# Mutating an antibody Fv against lipoate–protein ligase

The target was lipoate–protein ligase from an unclassified Candidatus Micrarchaeota: MRDGRNIYKAQKLIKVKVKYDDRIREIEINGDFFLHPEESIADLERMLVGVETNKEKIRQKVKEFLSSGVEAFGFDAETMSEAIIGAIKVD

The starting Fv, with heavy (HC) and light (LC) chains each numbered sequentially: VH: QVQLVQSGAEVKKPGSSVKVSCKASGGSIIDYAVSWVRQAPGQGLEYLGWIFPLEDKAKYNEKFKGRVTITADKSTSTAYMELSSLRSEDTAVYYCARADYDDEIDSYTYYWGQGTMVTVSS VL: DVVMTQSPLSLPVTLGQPASISCRSSQSFLYSRSENSLYWFQQRPGQSPRRLIYKVSNRYSGVPDRFSGSGSGTDFTLKISRVEAEDVGVYYCMQTLQYPLTFGQGTKLEIK

This is the structural model for those sequences.
């Protein structure tokens, strides 16, 4: 089990804390972005648990989240997946 | 220190429109979410809407039924709120508020303008 | 819309005595960090609102330590341990959990 952190600057700041092995085990996402409803960030965090530590798998999961009717400002599937993968080391 | 400076007080007749401006004194407003809030005399705070200029998006409180328009001018770094079809109950102090994210506390600091008194009288 | 309900709406307090202000949400703050969405503001007579508390219980820089916030779920409280003359004003809770942003009705604190 490894810990990772990243601070990613797209249009807005995204901060990631992750515990992982070959999969995401715990994740916390903060930053200068807006979600409507805001509580949806917990849904995204929950959806990411168990996802492989692979950029494309993570991006697809974020895309699924954004398709659920949640309105997001300051990130998209590409920038959020970049922020998350940046917290993960592949050794 | 950030200070938001709003346009001056206005006296308007019913049925007209008012446009209030909001500008940051030492920086940009276009990189931030800017909210508009009003306060009728002796009453509490009422949210009108907000704008996120970087994505050219505004959201409105449905109570105002299309009477409010919130915009931003990127070239002058100025946010605007326009309220149309004014009524006497629209008499209030109108505030802009800028949401600054502070990554040390993982929360927003809200900076408020000085307020703009709009009086609607016949 | 999330409705924020404050009580009391009027709070006369003797100088040096404690004050307590309740704020109740129509929707629970359900996720592990939803308290990030609850703020308190102070509005002194004739002034704009000013920041007081973020994340339910954290004072902004420059806010006296006699102010404290607490709560979870739907119920939140602002306390002033010893009211001073400068504390006169109206106190608002605000939620940013959902659009549109909403405020409590305000609690007017007065020295009696």

Every structure and outcome here came from a model's prediction, and none from an experiment.

## HC D106L/Y108N and LC Y99W

We began with HC D106L/Y108N and LC Y99W, which came out far behind the start in the prediction. In CDR-H3, D106 had formed a salt bridge with target K15, while Y108 lay against target D32 and F34. Leucine removed the charge and asparagine the ring, both plausible losses, but the variant could not be placed reliably on the target.

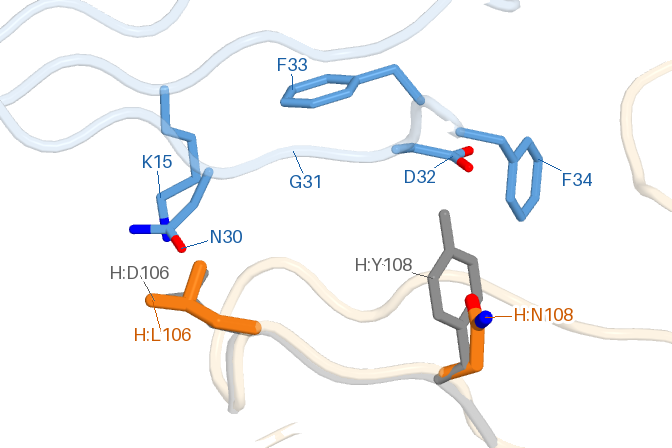
HC D106L/Y108N overlaid on the earlier pose near target K15, D32 and F34, with old side chains gray, new ones orange and target residues blue. In every panel, a dashed line is a polar contact in that particular model; the text goes by what most predictions agree on, which may be fewer bonds.

## HC D31L/F52I and LC S37T

With HC D31L/F52I and LC S37T, the Fv was expected to be a much weaker binder, and its position was uncertain. F52 in CDR-H2 had touched target K12, F34, F73 and G74, and LC S37 had hydrogen-bonded to target E38. Branched isoleucine may have suited the two target rings poorly, although its effect was not isolated.

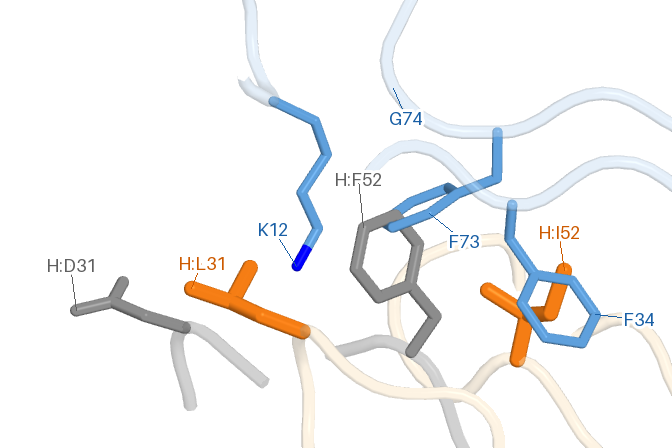
HC D31L/F52I beside target K12, F34, F73 and G74.

## HC Y32E/Y101I and LC L97Y

The prediction put HC Y32E/Y101I with LC L97Y far behind the start. Y101 in CDR-H3 had covered target L13, G31 and D32 and hydrogen-bonded to the G31 backbone. Isoleucine offered neither a flat ring nor a hydroxyl, but no dependable pose emerged to show which mutation mattered.

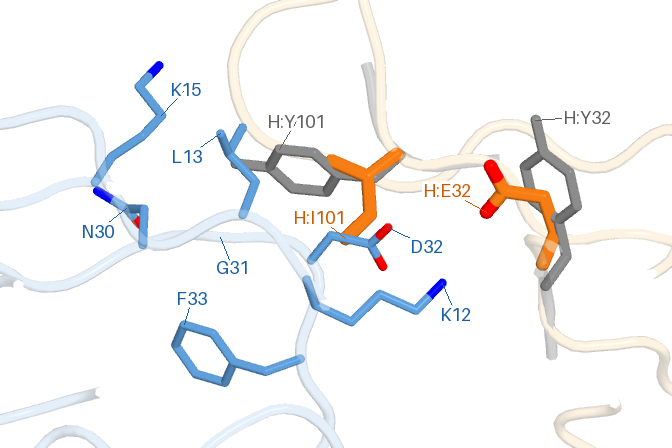
HC Y32E/Y101I overlaid on the earlier pose near target K12, L13, G31 and D32.

## HC E55Y

On its own, HC E55Y was expected to be a weaker binder than the start. This CDR-H2 tyrosine still touched target F73 but lacked the glutamate's hydrogen bond to the target G74 backbone. HC A33 also lost target F34, and HC W50 lost target H36 and F73, suggesting that the larger ring unsettled its neighbours.

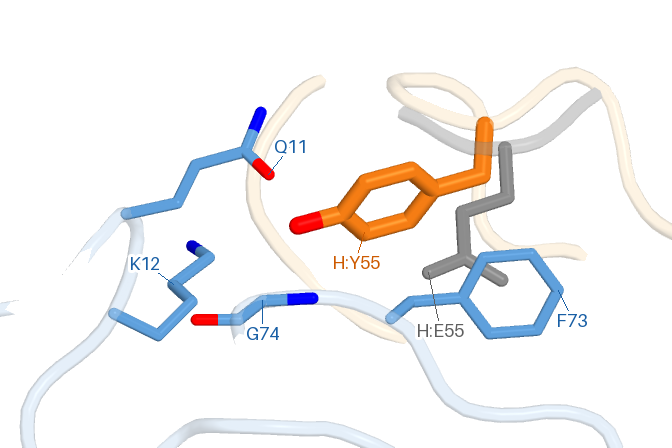
HC E55Y near target Q11, K12, F73 and G74, with the old binder overlaid on the new pose.

## HC A99Q

HC A99Q, at the base of CDR-H3, came out behind in the prediction. The alanine had made no lasting contact with the target, and the glutamine variant had no trustworthy placement, so contacts did not explain the result.

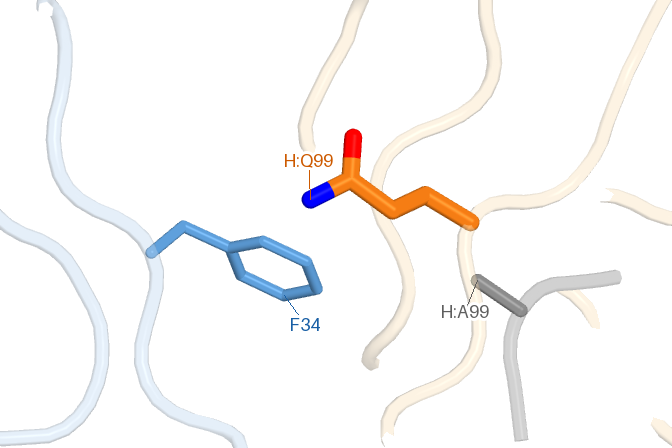
HC A99Q beside target F34.

## HC D106G and LC Y31S/Y99R

Next came HC D106G with LC Y31S/Y99R, expected to be a far weaker binder. Glycine removed the charge that had paired with target K15. LC Y31 had rested on target E39 and A42, and LC Y99 on target H36. Any of these losses could have contributed, and the new geometry remained unresolved.

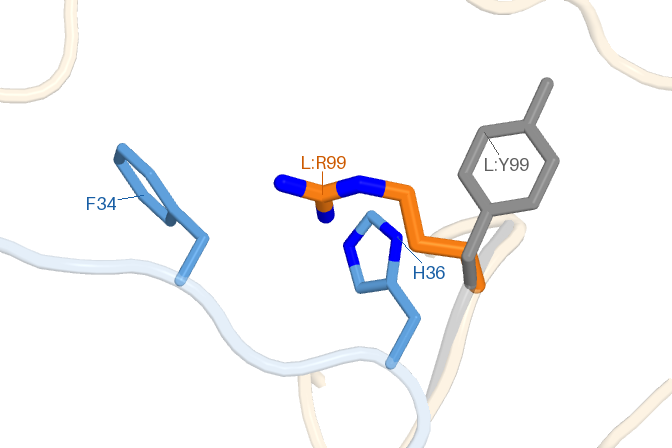
LC Y99R overlaid on the earlier pose near target F34 and H36.

## LC Q98F

A single CDR-L3 mutation, LC Q98F, left the Fv far behind the start in the prediction. The glutamine had only grazed target E39. A hydrophobic ring may have been unwelcome at this polar edge, but without a reliable pose, the size of the drop went unexplained.

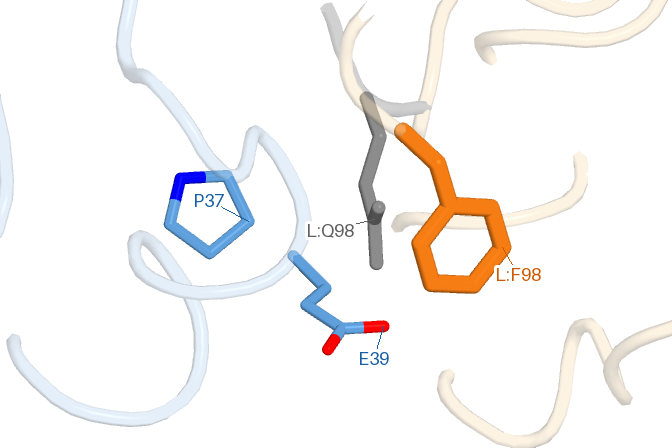
LC Q98F overlaid on the earlier pose near target P37 and E39.

## HC Y108R

The CDR-H3 variant HC Y108R was expected to be a stronger binder and became the best design so far. Like tyrosine, arginine touched target F34 and hydrogen-bonded to the target F33 backbone, but it turned the hydrogen bond with target D32 into a salt bridge. That charge pairing apparently outweighed two losses: the bond from HC Y101 to target G31, and the contact between LC Y99 and target H36.

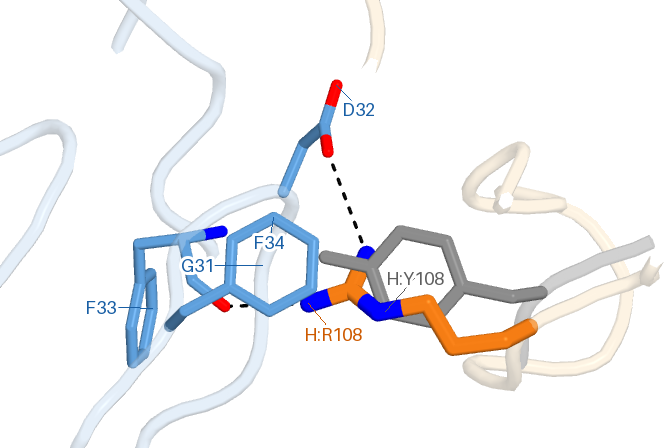
HC Y108R beside target G31, D32, F33 and F34.

## HC A33P/F52Y/E55Y

Added to that design, HC A33P/F52Y/E55Y came out ahead in the prediction and was carried forward. P33 in CDR-H1 kept the contact with target F34, while HC Y52 retained only target F34 and F73. HC Y55 now lay against target Q11, K12 and F73, hydrogen-bonding to Q11 and the G74 backbone. Among other shifts, HC K57 gained a salt bridge with target E71, and HC R108 left target F34.

Recall that HC E55Y alone had fallen behind. Its new neighbours may have made room for the ring, though no single mutation could take the credit.

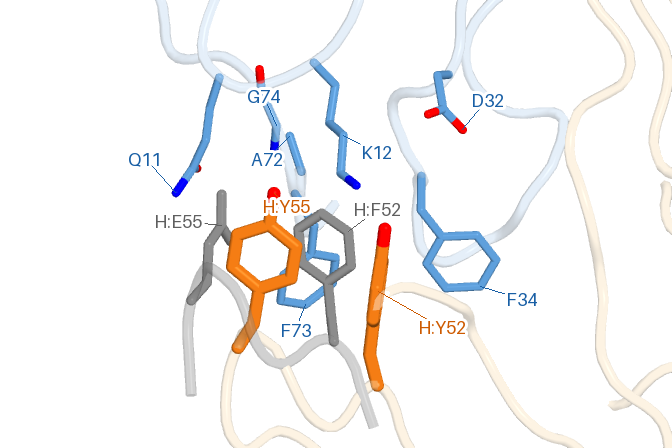
HC F52Y/E55Y beside target Q11, K12, F34, F73 and G74.

## HC A99Q and LC E35K/L101P

Combining HC A99Q with LC E35K/L101P gave what was expected to be a stronger binder, and all three joined the best design so far. HC Q99 hydrogen-bonded to target E38, a loop residue that LC L101 had only brushed. Neither new LC residue touched the target consistently. Since the same glutamine had fallen behind in the starting Fv, its value seemed to depend on context, perhaps on space vacated by the CDR-L3 leucine or on the earlier mutations.

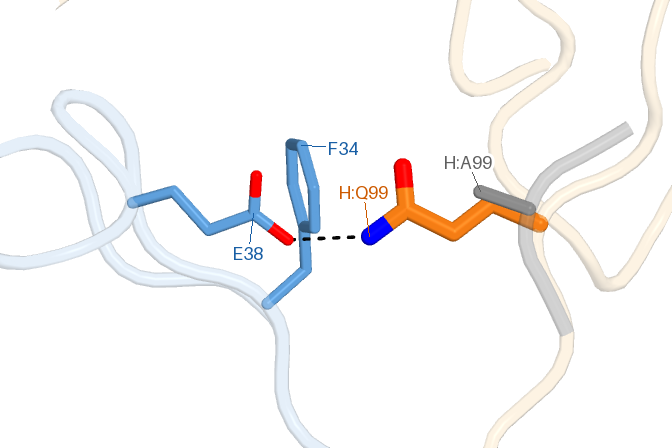
HC A99Q beside target F34 and E38.

## HC Y52N and LC R33E/Y99A

HC Y52N with LC R33E/Y99A came out far behind the best design so far in the prediction. R33 in CDR-L1 had formed salt bridges with target E28 and E45, so a glutamate there probably met repulsion. The other mutations removed rings facing target F34, F73 and H36. No convincing pose was found, and the causes could not be separated.

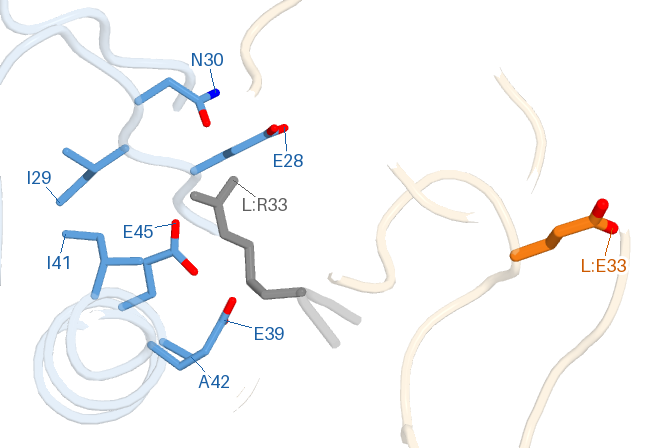
LC R33E overlaid on the earlier pose near target E28, I29, N30 and E45.

## HC Y55L/D106G/R108K

A much weaker binder was expected from HC Y55L/D106G/R108K. Leucine lacked the hydroxyl of HC Y55, and glycine again removed the partner of target K15. HC R108 by now hydrogen-bonded to the backbones of target G31 and F33, which lysine's single amino group might have spanned less well. With the placement uncertain, these remained chemical inferences.

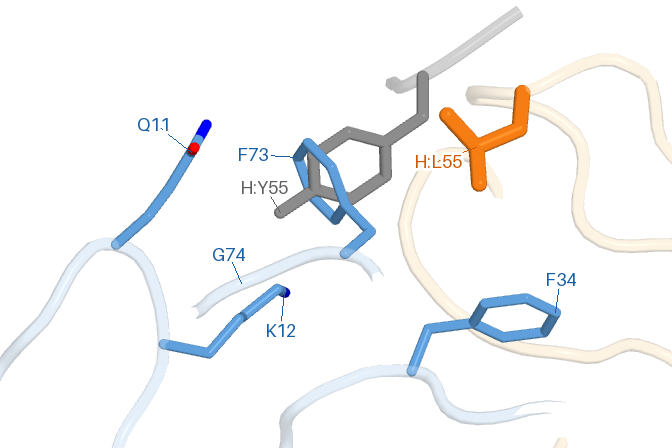
HC Y55L beside target Q11, F73 and G74.

## HC P33A/Y55E/R108Y

HC P33A/Y55E/R108Y restored three starting residues and fell far behind in the prediction. HC A33 still touched target F34, but HC E55 kept only target F73, losing the bonds to Q11 and G74. HC Y108 held the target F33 backbone and touched E38, but lost G31. A new salt bridge from HC D31 to target K12 apparently did not compensate.

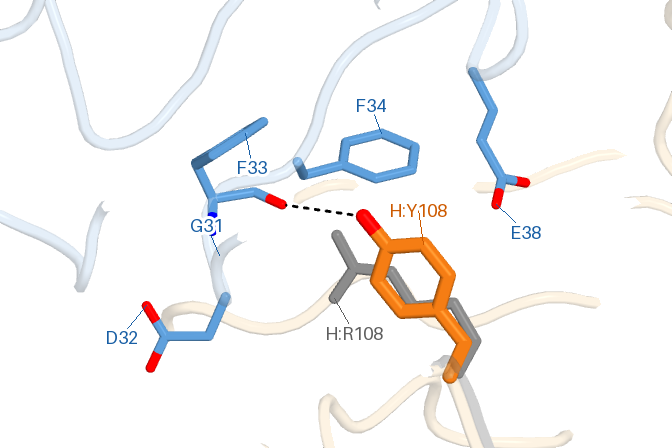
HC R108Y beside target G31, D32, F33 and E38.

## HC W50F/Y101R/D103R

The variant HC W50F/Y101R/D103R was expected to be a far weaker binder. In CDR-H2, the smaller ring kept target H36 but lost the hydrogen bond to it, along with F34 and F73. HC R101 touched target D32 and F34 without tyrosine's bond to G31. HC R103 traded a backbone bond with target K15 for a salt bridge with D32, yet sat near the positive target K9. Lost packing and repulsion may together have outweighed the new charge pairs.

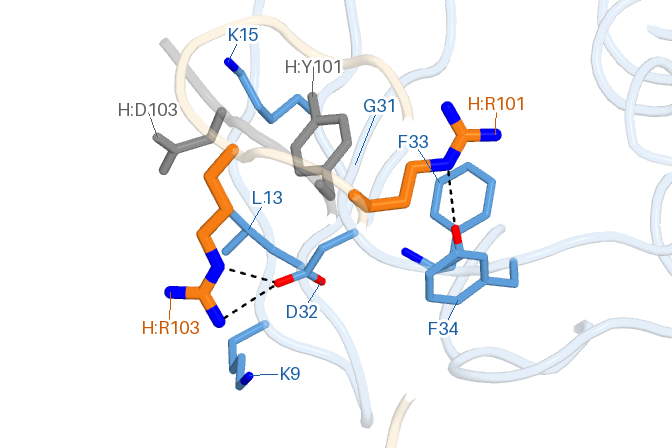
HC Y101R/D103R beside target K9, K15, G31, D32 and F34.

## HC P33Y/D106E and LC S37W

In the prediction, HC P33Y/D106E with LC S37W came out far behind the best design so far. Yet all three made new contacts: HC Y33 with the target L35 backbone, LC W37 with target I41, and HC E106 with target K17. However, the longer acid also approached the negative target E28, and the serine's hydrogen bond, by then to target E39, disappeared. HC W50 and Y52 both lost target F73, suggesting that added bulk disturbed the aromatic packing.

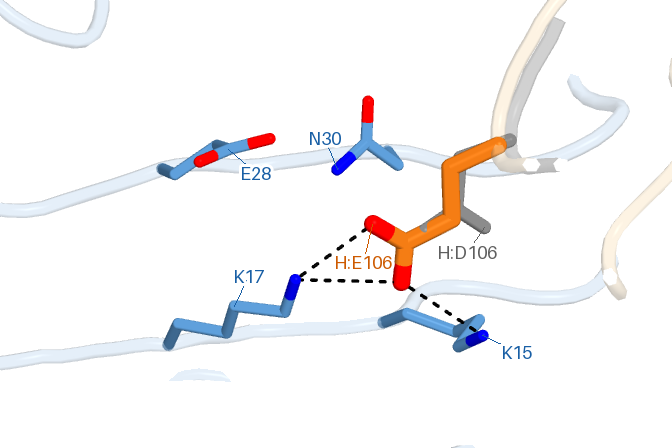
HC D106E beside target K15, K17, E28 and N30.

## HC A33P/F52Y/E55Y/A99Q/Y108R and LC E35K/L101P

The best design overall carried HC A33P/F52Y/E55Y/A99Q/Y108R and LC E35K/L101P. It was expected to be a much stronger binder than the start, and its interface was modelled with confidence.

Its sequence was: VH: QVQLVQSGAEVKKPGSSVKVSCKASGGSIIDYPVSWVRQAPGQGLEYLGWIYPLYDKAKYNEKFKGRVTITADKSTSTAYMELSSLRSEDTAVYYCARQDYDDEIDSRTYYWGQGTMVTVSS VL: DVVMTQSPLSLPVTLGQPASISCRSSQSFLYSRSKNSLYWFQQRPGQSPRRLIYKVSNRYSGVPDRFSGSGSGTDFTLKISRVEAEDVGVYYCMQTLQYPPTFGQGTKLEIK

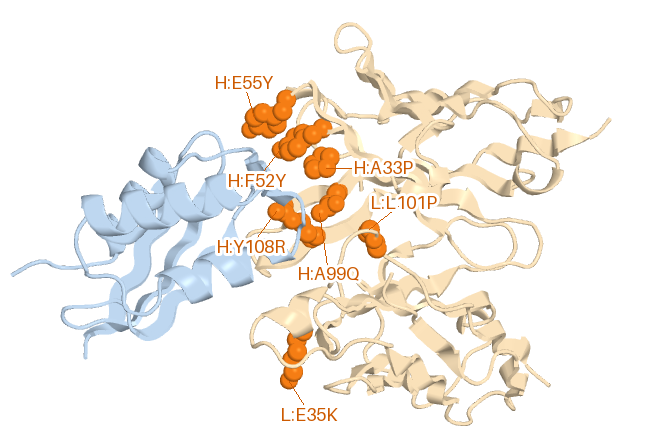
The final complex, with the target pale blue, the binder pale orange and side chains that differ from the start as orange spheres.

So what did this target want? The predictions favored aromatic rings at HC W50, Y52 and Y55 over target F34, H36 and F73, with compact HC P33 alongside. In CDR-H3, they favored hydrogen-bond donors: Y101 and R108 for the target backbone at G31 and F33, and Q99 for target E38. Around these, they favored complementary charges: HC D106 for target K15, HC K57 and K59 for target E71, and LC R33 for target E28 and E45.

The things to avoid, judged mostly from combined mutations, were shrinking those rings, removing or reversing those charges, placing like charges together, and adding bulk at HC 33 and LC 37. LC Q98F was disfavored even alone. HC Y55 and Q99 were favored only alongside other mutations, so the predictions supported keeping each with its companions.